# Antibody Fv variants against a Leptospira cyclic nucleotide-binding domain-containing protein

The target is a cyclic nucleotide-binding domain-containing protein from Leptospira, possibly a single domain of it.

Target sequence: MNILEFMQNISTQVYLRGDVIFREGDPHDGSMYCVMSGMFAVTKRLPDGSQEIIKGLGPGEFFGELSLLTRRPRAMTISVVSTNARVGILRDDQFEKLARINTHFLFQLTKSTVEKLHRAEARLTELDKLLEEIKKDDEK

Starting Fv, numbered sequentially along each chain: VH: QVQLVQSGAEVKKPGSSVKVSCKASGYTPGLSEISWVRQAPGQGLEWIGGIMDQLDYTNYNAKFQGRVTITVDKSTTTAYMELSSLRSEDTAVYFCARLLFIDDASIFDVWGQGTTVTVSS VL: DIQMTQSPSSLSASVGDRVTITCKASQSISSKLAWYQQKPGKAPKFLIYAASTRASGVPDRFSGSGSGTDFTLTISSLQPEDFATYFCQQYYKDILTFGQGTKLEIK

A model of the two together, with the target as the first chain:
Amino acid sequence: MNILEFMQNISTQVYLRGDVIFREGDPHDGSMYCVMSGMFAVTKRLPDGSQEIIKGLGPGEFFGELSLLTRRPRAMTISVVSTNARVGILRDDQFEKLARINTHFLFQLTKSTVEKLHRAEARLTELDKLLEEIKKDDEK
Amino acid sequence: QVQLVQSGAEVKKPGSSVKVSCKASGYTPGLSEISWVRQAPGQGLEWIGGIMDQLDYTNYNAKFQGRVTITVDKSTTTAYMELSSLRSEDTAVYFCARLLFIDDASIFDVWGQGTTVTVSS
Amino acid sequence: DIQMTQSPSSLSASVGDRVTITCKASQSISSKLAWYQQKPGKAPKFLIYAASTRASGVPDRFSGSGSGTDFTLTISSLQPEDFATYFCQQYYKDILTFGQGTKLEIK
């Protein structure tokens, strides 16, 4: 079974502008998503109630895999910013099936995960520098 | 604070085009769009479309499909709305406004001063 | 498109009056409704979102209520600066639509 035949058999859902797929802190539900059409924003809530834009998600991109893989609460908020959007919905068993029949899918997901890890490590390094600067200011 | 300053009034003939500018100044954190909203004389407000510069994405109201183009010049932080094939019913005040996405809301929290476009023969 | 119908189209009132403006949606929009104030020759000013949540700096005399299809804006004690046109706006569907407005005039 190739990827196109597999995608014909997964559930899809249409969303409208302003719809939220899931929010930061939501419990995991055993699902991840593939963008089929439209544009989504990945955001994180700031203390003042506003949202920081982390990135956009367009067709062919995945989201929700971290919560699916780790069984932790959702790390970010995903919302629709295009007029409409469509996703493919992948449950645990469908994810495992796709991973067995399409090693390119696993490679792309692994690459995406490593890139996220590198970004997190870079951010930790930057926070360590900021903490050292704050300590120096406090000693004055 | 965020300010939106628009270009001046325009008088146009039917069948021509108009391009209105909207220069943004100040810091604009969070998820937002620069939208265009028009108001015909004595009438209500009508959303035309908007651009999310941070995501390089443009939304349009289907009513204006094929006649409107919304762009941004990132170097000058200026958005543009071009409306073509003008008709007398396009006579209106055209506002640019920031559409702010906060929680589950989409609200216009900052507005430009408006640009009057008059279409007459 | 979701049509937003306001009533009344215009209203005359005196300073100190309690006024109520209604907004009706052609289908349920949950509580995804905002209210705006517009003075003549000026751009609209944001007042309320989520049907009832006041924006920062909006006086307590402005209150909103409703869900589903029926919404109200209430001004509990009208002030001279409140004479304006008021618009509702839905943000439930992708096409943002506004009510036609309610003009609040001094009696």
């Amino acid at each position: 079974m190739n990827i196109l035949e597999f995608m014909q058999n997964i559930s899809t859902q249409v969303y409208l502008r302003g719809d939220v797929i899931f929010r930061e802190g939501d419990p995991h539900d055993g699902s991840m998503y593939c963008v089929m059409s439209g544009m989504f924003a990945v955001t994180k809530r700031l203390p003042d109630g506003s949202q920081e834009i982390i990135k956009g998600l367009g067709p062919g991109e995945f989201f929700g895999e971290l919560s699916l893989l780790t069984r932790r609460p959702r790390a970010m908020t995903i919302s629709v910013v295009s007029t409409n959007a469509r996703v493919g919905i992948l449950r645990d068993d469908q994810f495992e099936k796709l991973a067995r029949i399409n090693t390119h899918f696993l490679f792309q997901l692994t690459k995406s995960t490593v890139e996220k890890l590198h970004r997190a490590e870079a951010r930790l390094t930057e926070l360590d520098k900021l903490l050292e600067e704050i300590k120096k200011d406090d000693e004055k | 604070q965020v300010q939106l300053v628009q270009s001046g009034a325009e008088v146009k003939k039917p069948g021509s085009s108009v391009k209105v500018s909207c220069k943004a100044s100040g810091y604009t954190p969070g998820l937002s769009e620069i939208s265009w909203v028009r108001q015909a004389p004595g009438q209500g407000l009508e959303w035309i479309g908007g651009i999310m510069d941070q995501l390089d994405y443009t939304n349009y109201n289907a009513k204006f499909q094929g006649r409107v183009t919304i762009t941004v010049d990132k170097s000058t932080t200026t958005a543009y709305m071009e409306l073509s094939s003008l008709r007398s019913e396009d006579t209106a005040v055209y506002f640019c406004a920031r559409l702010l996405f906060i929680d589950d809301a989409s609200i216009f929290d900052v507005w430009g001063q408006g640009t009057t476009v008059t279409v007459s023969s | 498109d979701i049509q937003m119908t306001q009533s009344p189209s215009s209203l005359s009132a005196s300073v100190g009056d309690r006024v109520t403006i209604t907004c009706k949606a052609s289908q349920s929009i949950s509580s995804k409704l905002a209210w705006y104030q517009q003075k003549p020759g000026k751009a609209p000013k944001f007042l309320i979102y989520a049907a009832s949540t006041r924006a920062s700096g909006v006086p307590d005399r402005f209150s909103g209520s409703g869900s589903g299809t029926d919404f109200t804006l209430t001004i509990s004690s009208l002030q001279p600066e409140d004479f304006a046109t008021y618009f509702c706006q839905q943000y439930y569907k992708d096409i943002l639509t506004f009510g036609q407005g309610t003009k609040l005039e001094i009696k």

All structures and outcomes described here are computed predictions, not experimental measurements.

## 1. VL p.Lys32Gln and VL p.Lys93Trp

Together, VL p.Lys32Gln and p.Lys93Trp are expected to hurt relative to the starting design, which remains the reference. VL Lys32, in CDR-L1, only grazes target Gly18, while VL Lys93, in CDR-L3, rests against target Leu16. The variant cannot be placed reliably on the target. The bulky indole or the loss of positive charge may be responsible, but the substitutions cannot be judged separately.

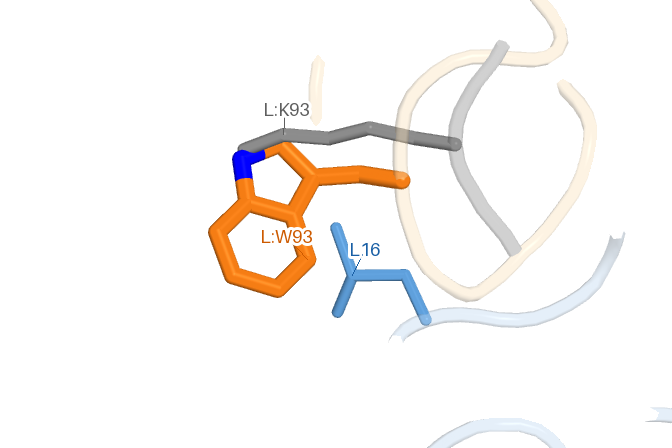
VL p.Lys93Trp beside target Leu16, with the old side chain gray, the new one orange and the target blue. Each close-up shows one of several predicted models, with close polar atoms joined by dashes; some don't hold up in repeat predictions, and the text doesn't count them.

## 2. VH p.Asn59His

The predicted effect of VH p.Asn59His is negative. In the reference, this CDR-H2 asparagine hydrogen-bonds to the backbone of target Val81 and to both backbone and side chain of Thr83, and lies against Ser82. Histidine yields no dependable model of the complex, perhaps because its ring cannot reproduce the small amide's hydrogen-bond geometry against this loop.

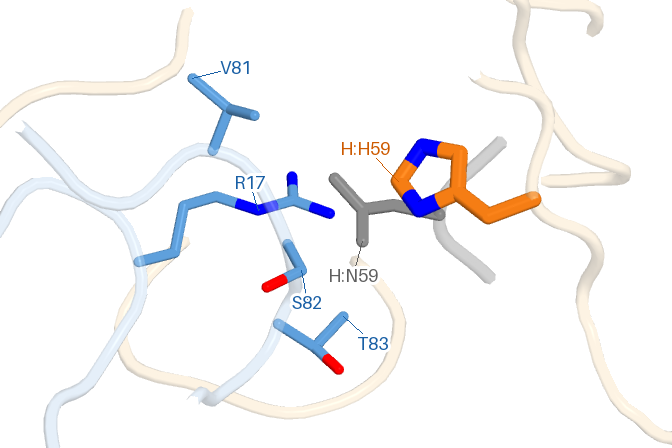
VH p.Asn59His with target Arg17, Val81, Ser82 and Thr83.

## 3. VH p.Leu31Arg and VL p.Asp94Tyr

Combining VH p.Leu31Arg with VL p.Asp94Tyr is expected to hurt. VH Leu31, in CDR-H1, covers target Ala41, Ile53 and Val81 and shares a backbone hydrogen bond with Gln51. VL Asp94, in CDR-L3, brushes target Leu16, Arg17 and Thr83. The new contacts are uncertain. Arginine plausibly suits the nonpolar patch poorly, and tyrosine removes a negative charge near target Arg17, so either could contribute.

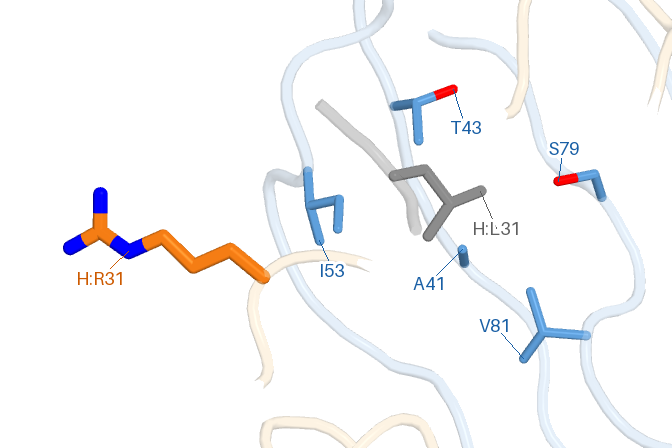
VH p.Leu31Arg, laid onto the reference pose, with target Ala41, Thr43, Ile53, Ser79 and Val81.

## 4. VH p.Met52Ile

VH p.Met52Ile is expected to help, and this variant becomes the reference. Both side chains sit against target Val81 from CDR-H2, so the contacts alone do not explain the gain. Isoleucine is branched and less flexible than methionine, and may present a similar nonpolar surface at a smaller cost in conformational freedom.

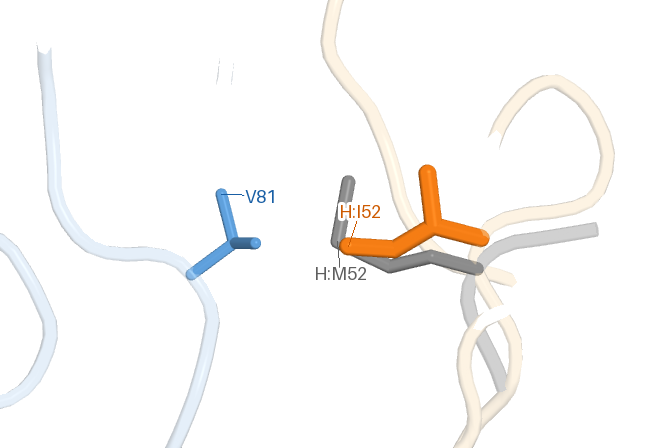
VH p.Met52Ile beside target Val81.

## 5. VH p.Gln54Tyr

For VH p.Gln54Tyr, the predicted effect is negative. The CDR-H2 glutamine lies against Ile53 on a target strand, whereas the tyrosine variant has no trustworthy pose. Although an aromatic ring can pack well on isoleucine, it may be too large or rigid for this space.

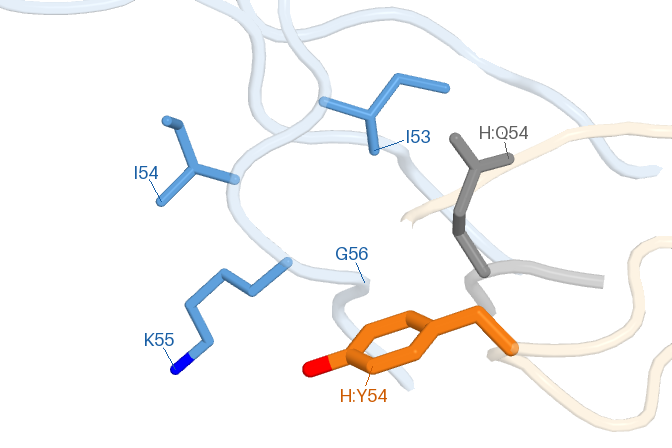
VH p.Gln54Tyr with target Ile53, Ile54, Lys55 and Gly56.

## 6. VL p.Ile95Pro

VL p.Ile95Pro has a large positive predicted effect and is carried forward. Neither residue at this CDR-L3 position touches the target consistently, and the contact changes appear in VH. There, Leu31 and Tyr57 gain packing against target Val81, and VH Leu55 exchanges target Gly56 for Ile53. VH Asn59 loses its hydrogen bond to the backbone of target Thr83.

Proline restricts the backbone, so it may stabilize a CDR-L3 shape that seats the neighboring VH loops better on the target's nonpolar residues.

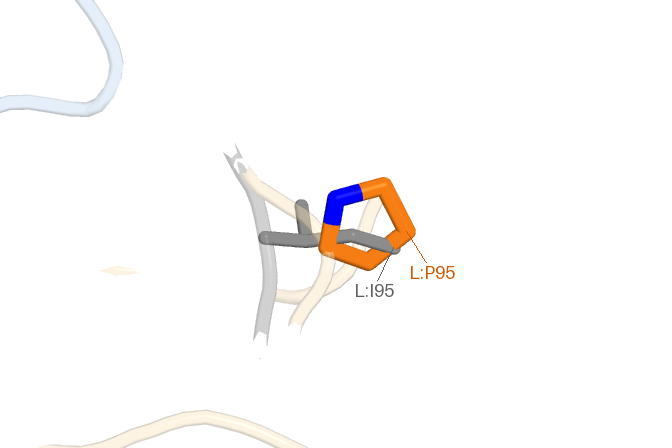
VL p.Ile95Pro, with no target residue near enough to be drawn.

## 7. VH p.Phe101Leu

The predicted effect of VH p.Phe101Leu is neutral, leaving the reference unchanged. The CDR-H3 phenylalanine leans on target Arg17 and Gly18, while the smaller leucine scarcely reaches Arg17. Since that packing is lost without evident cost, it probably contributes little.

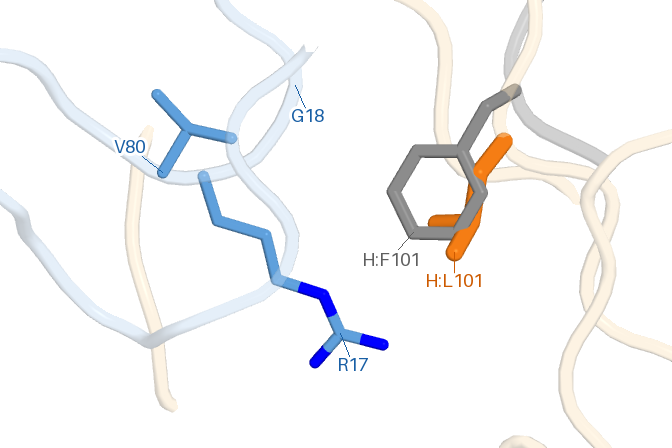
VH p.Phe101Leu with target Arg17, Gly18 and Val80.

## 8. VH p.Tyr57Phe

VH p.Tyr57Phe is expected neither to help nor to hurt, and is not retained. Either ring at this CDR-H2 position lies across target Met39, Val81 and Ser82, which suggests that the tyrosine hydroxyl is dispensable.

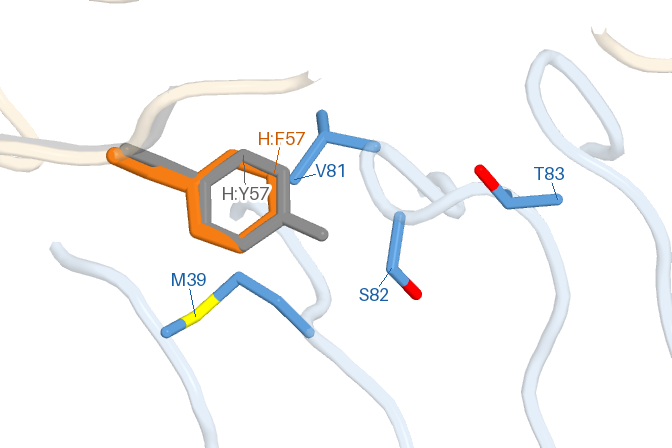
VH p.Tyr57Phe with target Met39, Val81, Ser82 and Thr83.

## 9. VH p.Gly30His

With VH p.Gly30His, the prediction is essentially unchanged, and the reference keeps glycine. This CDR-H1 glycine forms a backbone-to-backbone hydrogen bond with target Gln51. Histidine only skims target Gln51 and Ile53, but VH Pro29 takes over the backbone bond, which may offset the loss.

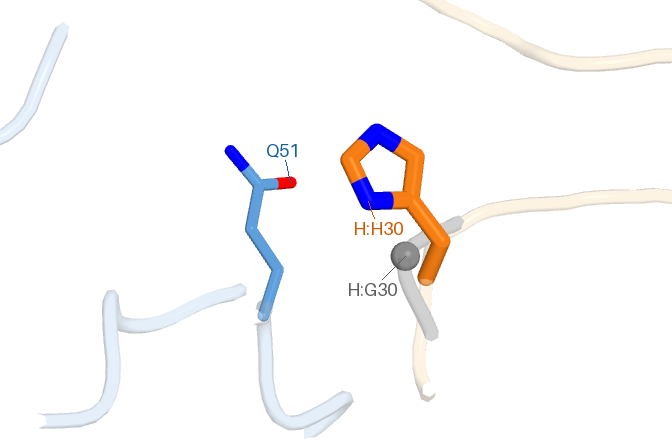
VH p.Gly30His beside target Gln51.

## 10. VH p.Tyr57Glu

VH p.Tyr57Glu has a neutral predicted effect and is set aside. Glutamate preserves the packing against target Met39, Val81 and Ser82. Elsewhere, VH Asn59 regains its bond to the backbone of target Thr83, and VH Leu55 loses contact with target Lys55. Because tyrosine, phenylalanine and glutamate fare alike, the position apparently needs no aromatic ring.

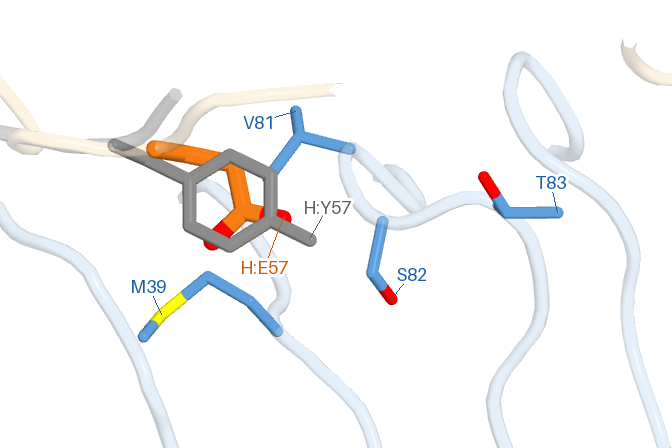
VH p.Tyr57Glu with target Met39, Val81, Ser82 and Thr83.

## 11. VH p.Asp104Asn

No appreciable change is predicted for VH p.Asp104Asn, so aspartate stays. Both residues hydrogen-bond from CDR-H3 to the backbone of target Val20, but the neutral amide gives up the salt bridge to target Arg23. That ion pair may be worth little, as is common when water competes for the charges.

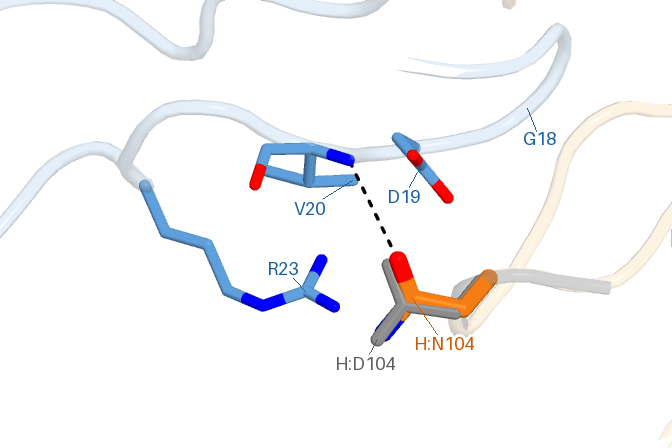
VH p.Asp104Asn with target Gly18, Asp19, Val20 and Arg23.

## 12. VH p.Gly30Thr and VH p.Asp53Pro

The joint predicted effect of VH p.Gly30Thr and p.Asp53Pro is positive, and both enter the reference. VH Thr30 hydrogen-bonds to the backbone of target Gln51, while the backbone-to-backbone bond previously made by glycine passes to VH Leu31. Packing is lost between VH Leu31 and target Val81, and between VH Phe101 and target Gly18.

VH position 53, in CDR-H2, makes no persistent target contact as either aspartate or proline. Threonine may secure CDR-H1 against the target strand, and proline may stiffen CDR-H2, but neither is tested alone.

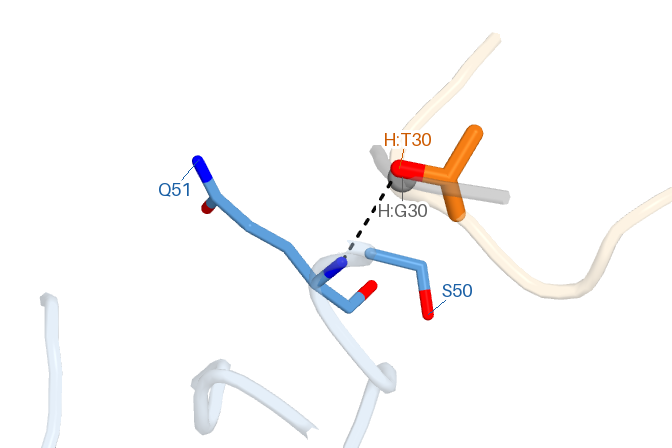
VH p.Gly30Thr with target Ser50 and Gln51.

## 13. VH p.Leu31Phe

VH p.Leu31Phe is expected to make little difference and is not adopted. Phenylalanine keeps leucine's contacts with target Ala41, Thr43 and Ile53 and its backbone bond to Gln51, and adds packing against Gln51, Ser79 and Val81. Meanwhile, VH Phe101 no longer rests on target Arg17. The broader coverage brings no net benefit, perhaps because leucine already fills the useful part of the patch.

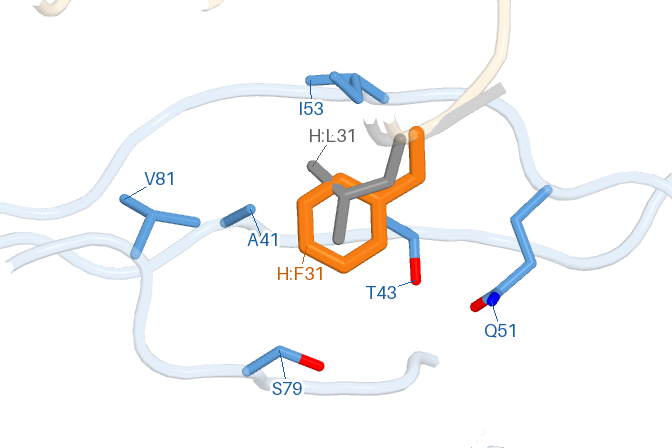
VH p.Leu31Phe with target Ala41, Thr43, Gln51, Ile53, Ser79 and Val81.

## 14. VH p.Phe101Tyr and VH p.Phe108Met

Pairing VH p.Phe101Tyr with p.Phe108Met in CDR-H3 has a neutral predicted effect, and the reference stands. VH Tyr101 retains the packing against target Arg17, adds a hydrogen bond to it, and reaches Gly18 and Val81. VH position 108 has no stable target contact before or after. The gains may be cancelled elsewhere, since VH Thr30 loses its bond to target Gln51 and VH Leu55 parts from target Ala41.

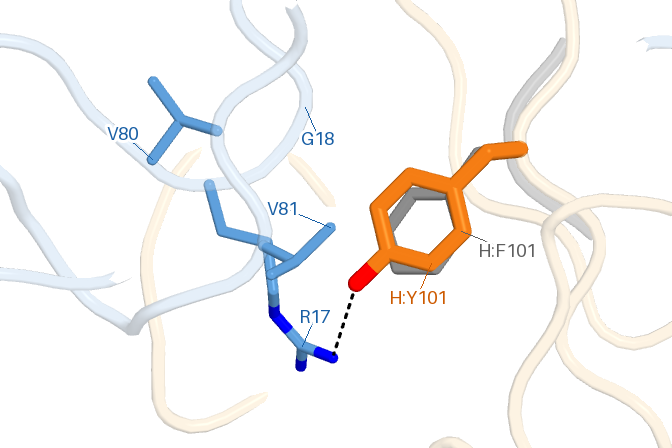
VH p.Phe101Tyr with target Arg17, Gly18, Val80 and Val81.

## The final reference and what the predictions favor

The best design overall is variant 12, which carries VH p.Gly30Thr, p.Met52Ile and p.Asp53Pro together with VL p.Ile95Pro. It is predicted to be far better than the starting Fv, and its interface is modelled with confidence.

Final sequence: VH: QVQLVQSGAEVKKPGSSVKVSCKASGYTPTLSEISWVRQAPGQGLEWIGGIIPQLDYTNYNAKFQGRVTITVDKSTTTAYMELSSLRSEDTAVYFCARLLFIDDASIFDVWGQGTTVTVSS VL: DIQMTQSPSSLSASVGDRVTITCKASQSISSKLAWYQQKPGKAPKFLIYAASTRASGVPDRFSGSGSGTDFTLTISSLQPEDFATYFCQQYYKDPLTFGQGTKLEIK

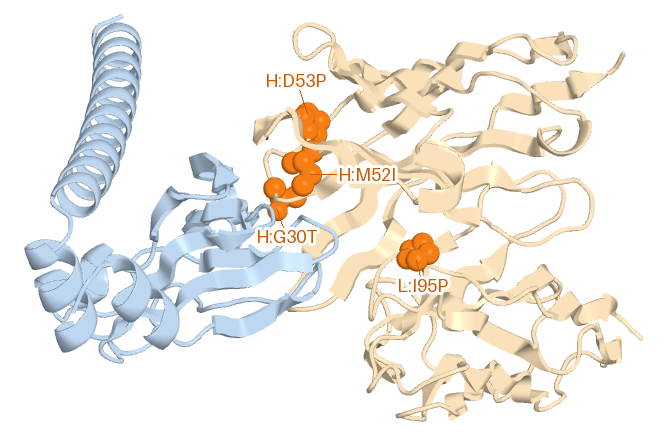
The whole final complex, with the target pale blue, the binder pale orange and side chains that differ from the start as orange spheres.

The predictions favor nonpolar coverage of target Ala41, Ile53 and Val81, supplied by VH Leu31, Ile52 and Leu55. Phenylalanine serves equally at VH position 31, while isoleucine is preferred to methionine at 52. Small polar side chains engage the target backbone, VH Thr30 at Gln51 and VH Asn59 at Val81. Proline is strongly favored at VL position 95, despite having no steady target contact, and is favored at VH position 53 in combination with Thr30.

Complementary charges complete the modelled interface. Target Arg17 forms salt bridges with VH Glu33 and VL Asp94 and is flanked by VH Trp47, Asn59 and Phe101, while target Asp19 pairs with VL Lys32. VH positions 57, 101 and 104 tolerate the alternatives tried without improving.

The predictions argue against histidine at VH position 59 and tyrosine at VH position 54. They also disfavor VH Arg31 with VL Tyr94, and VL Gln32 with VL Trp93, although these are assessed only as pairs.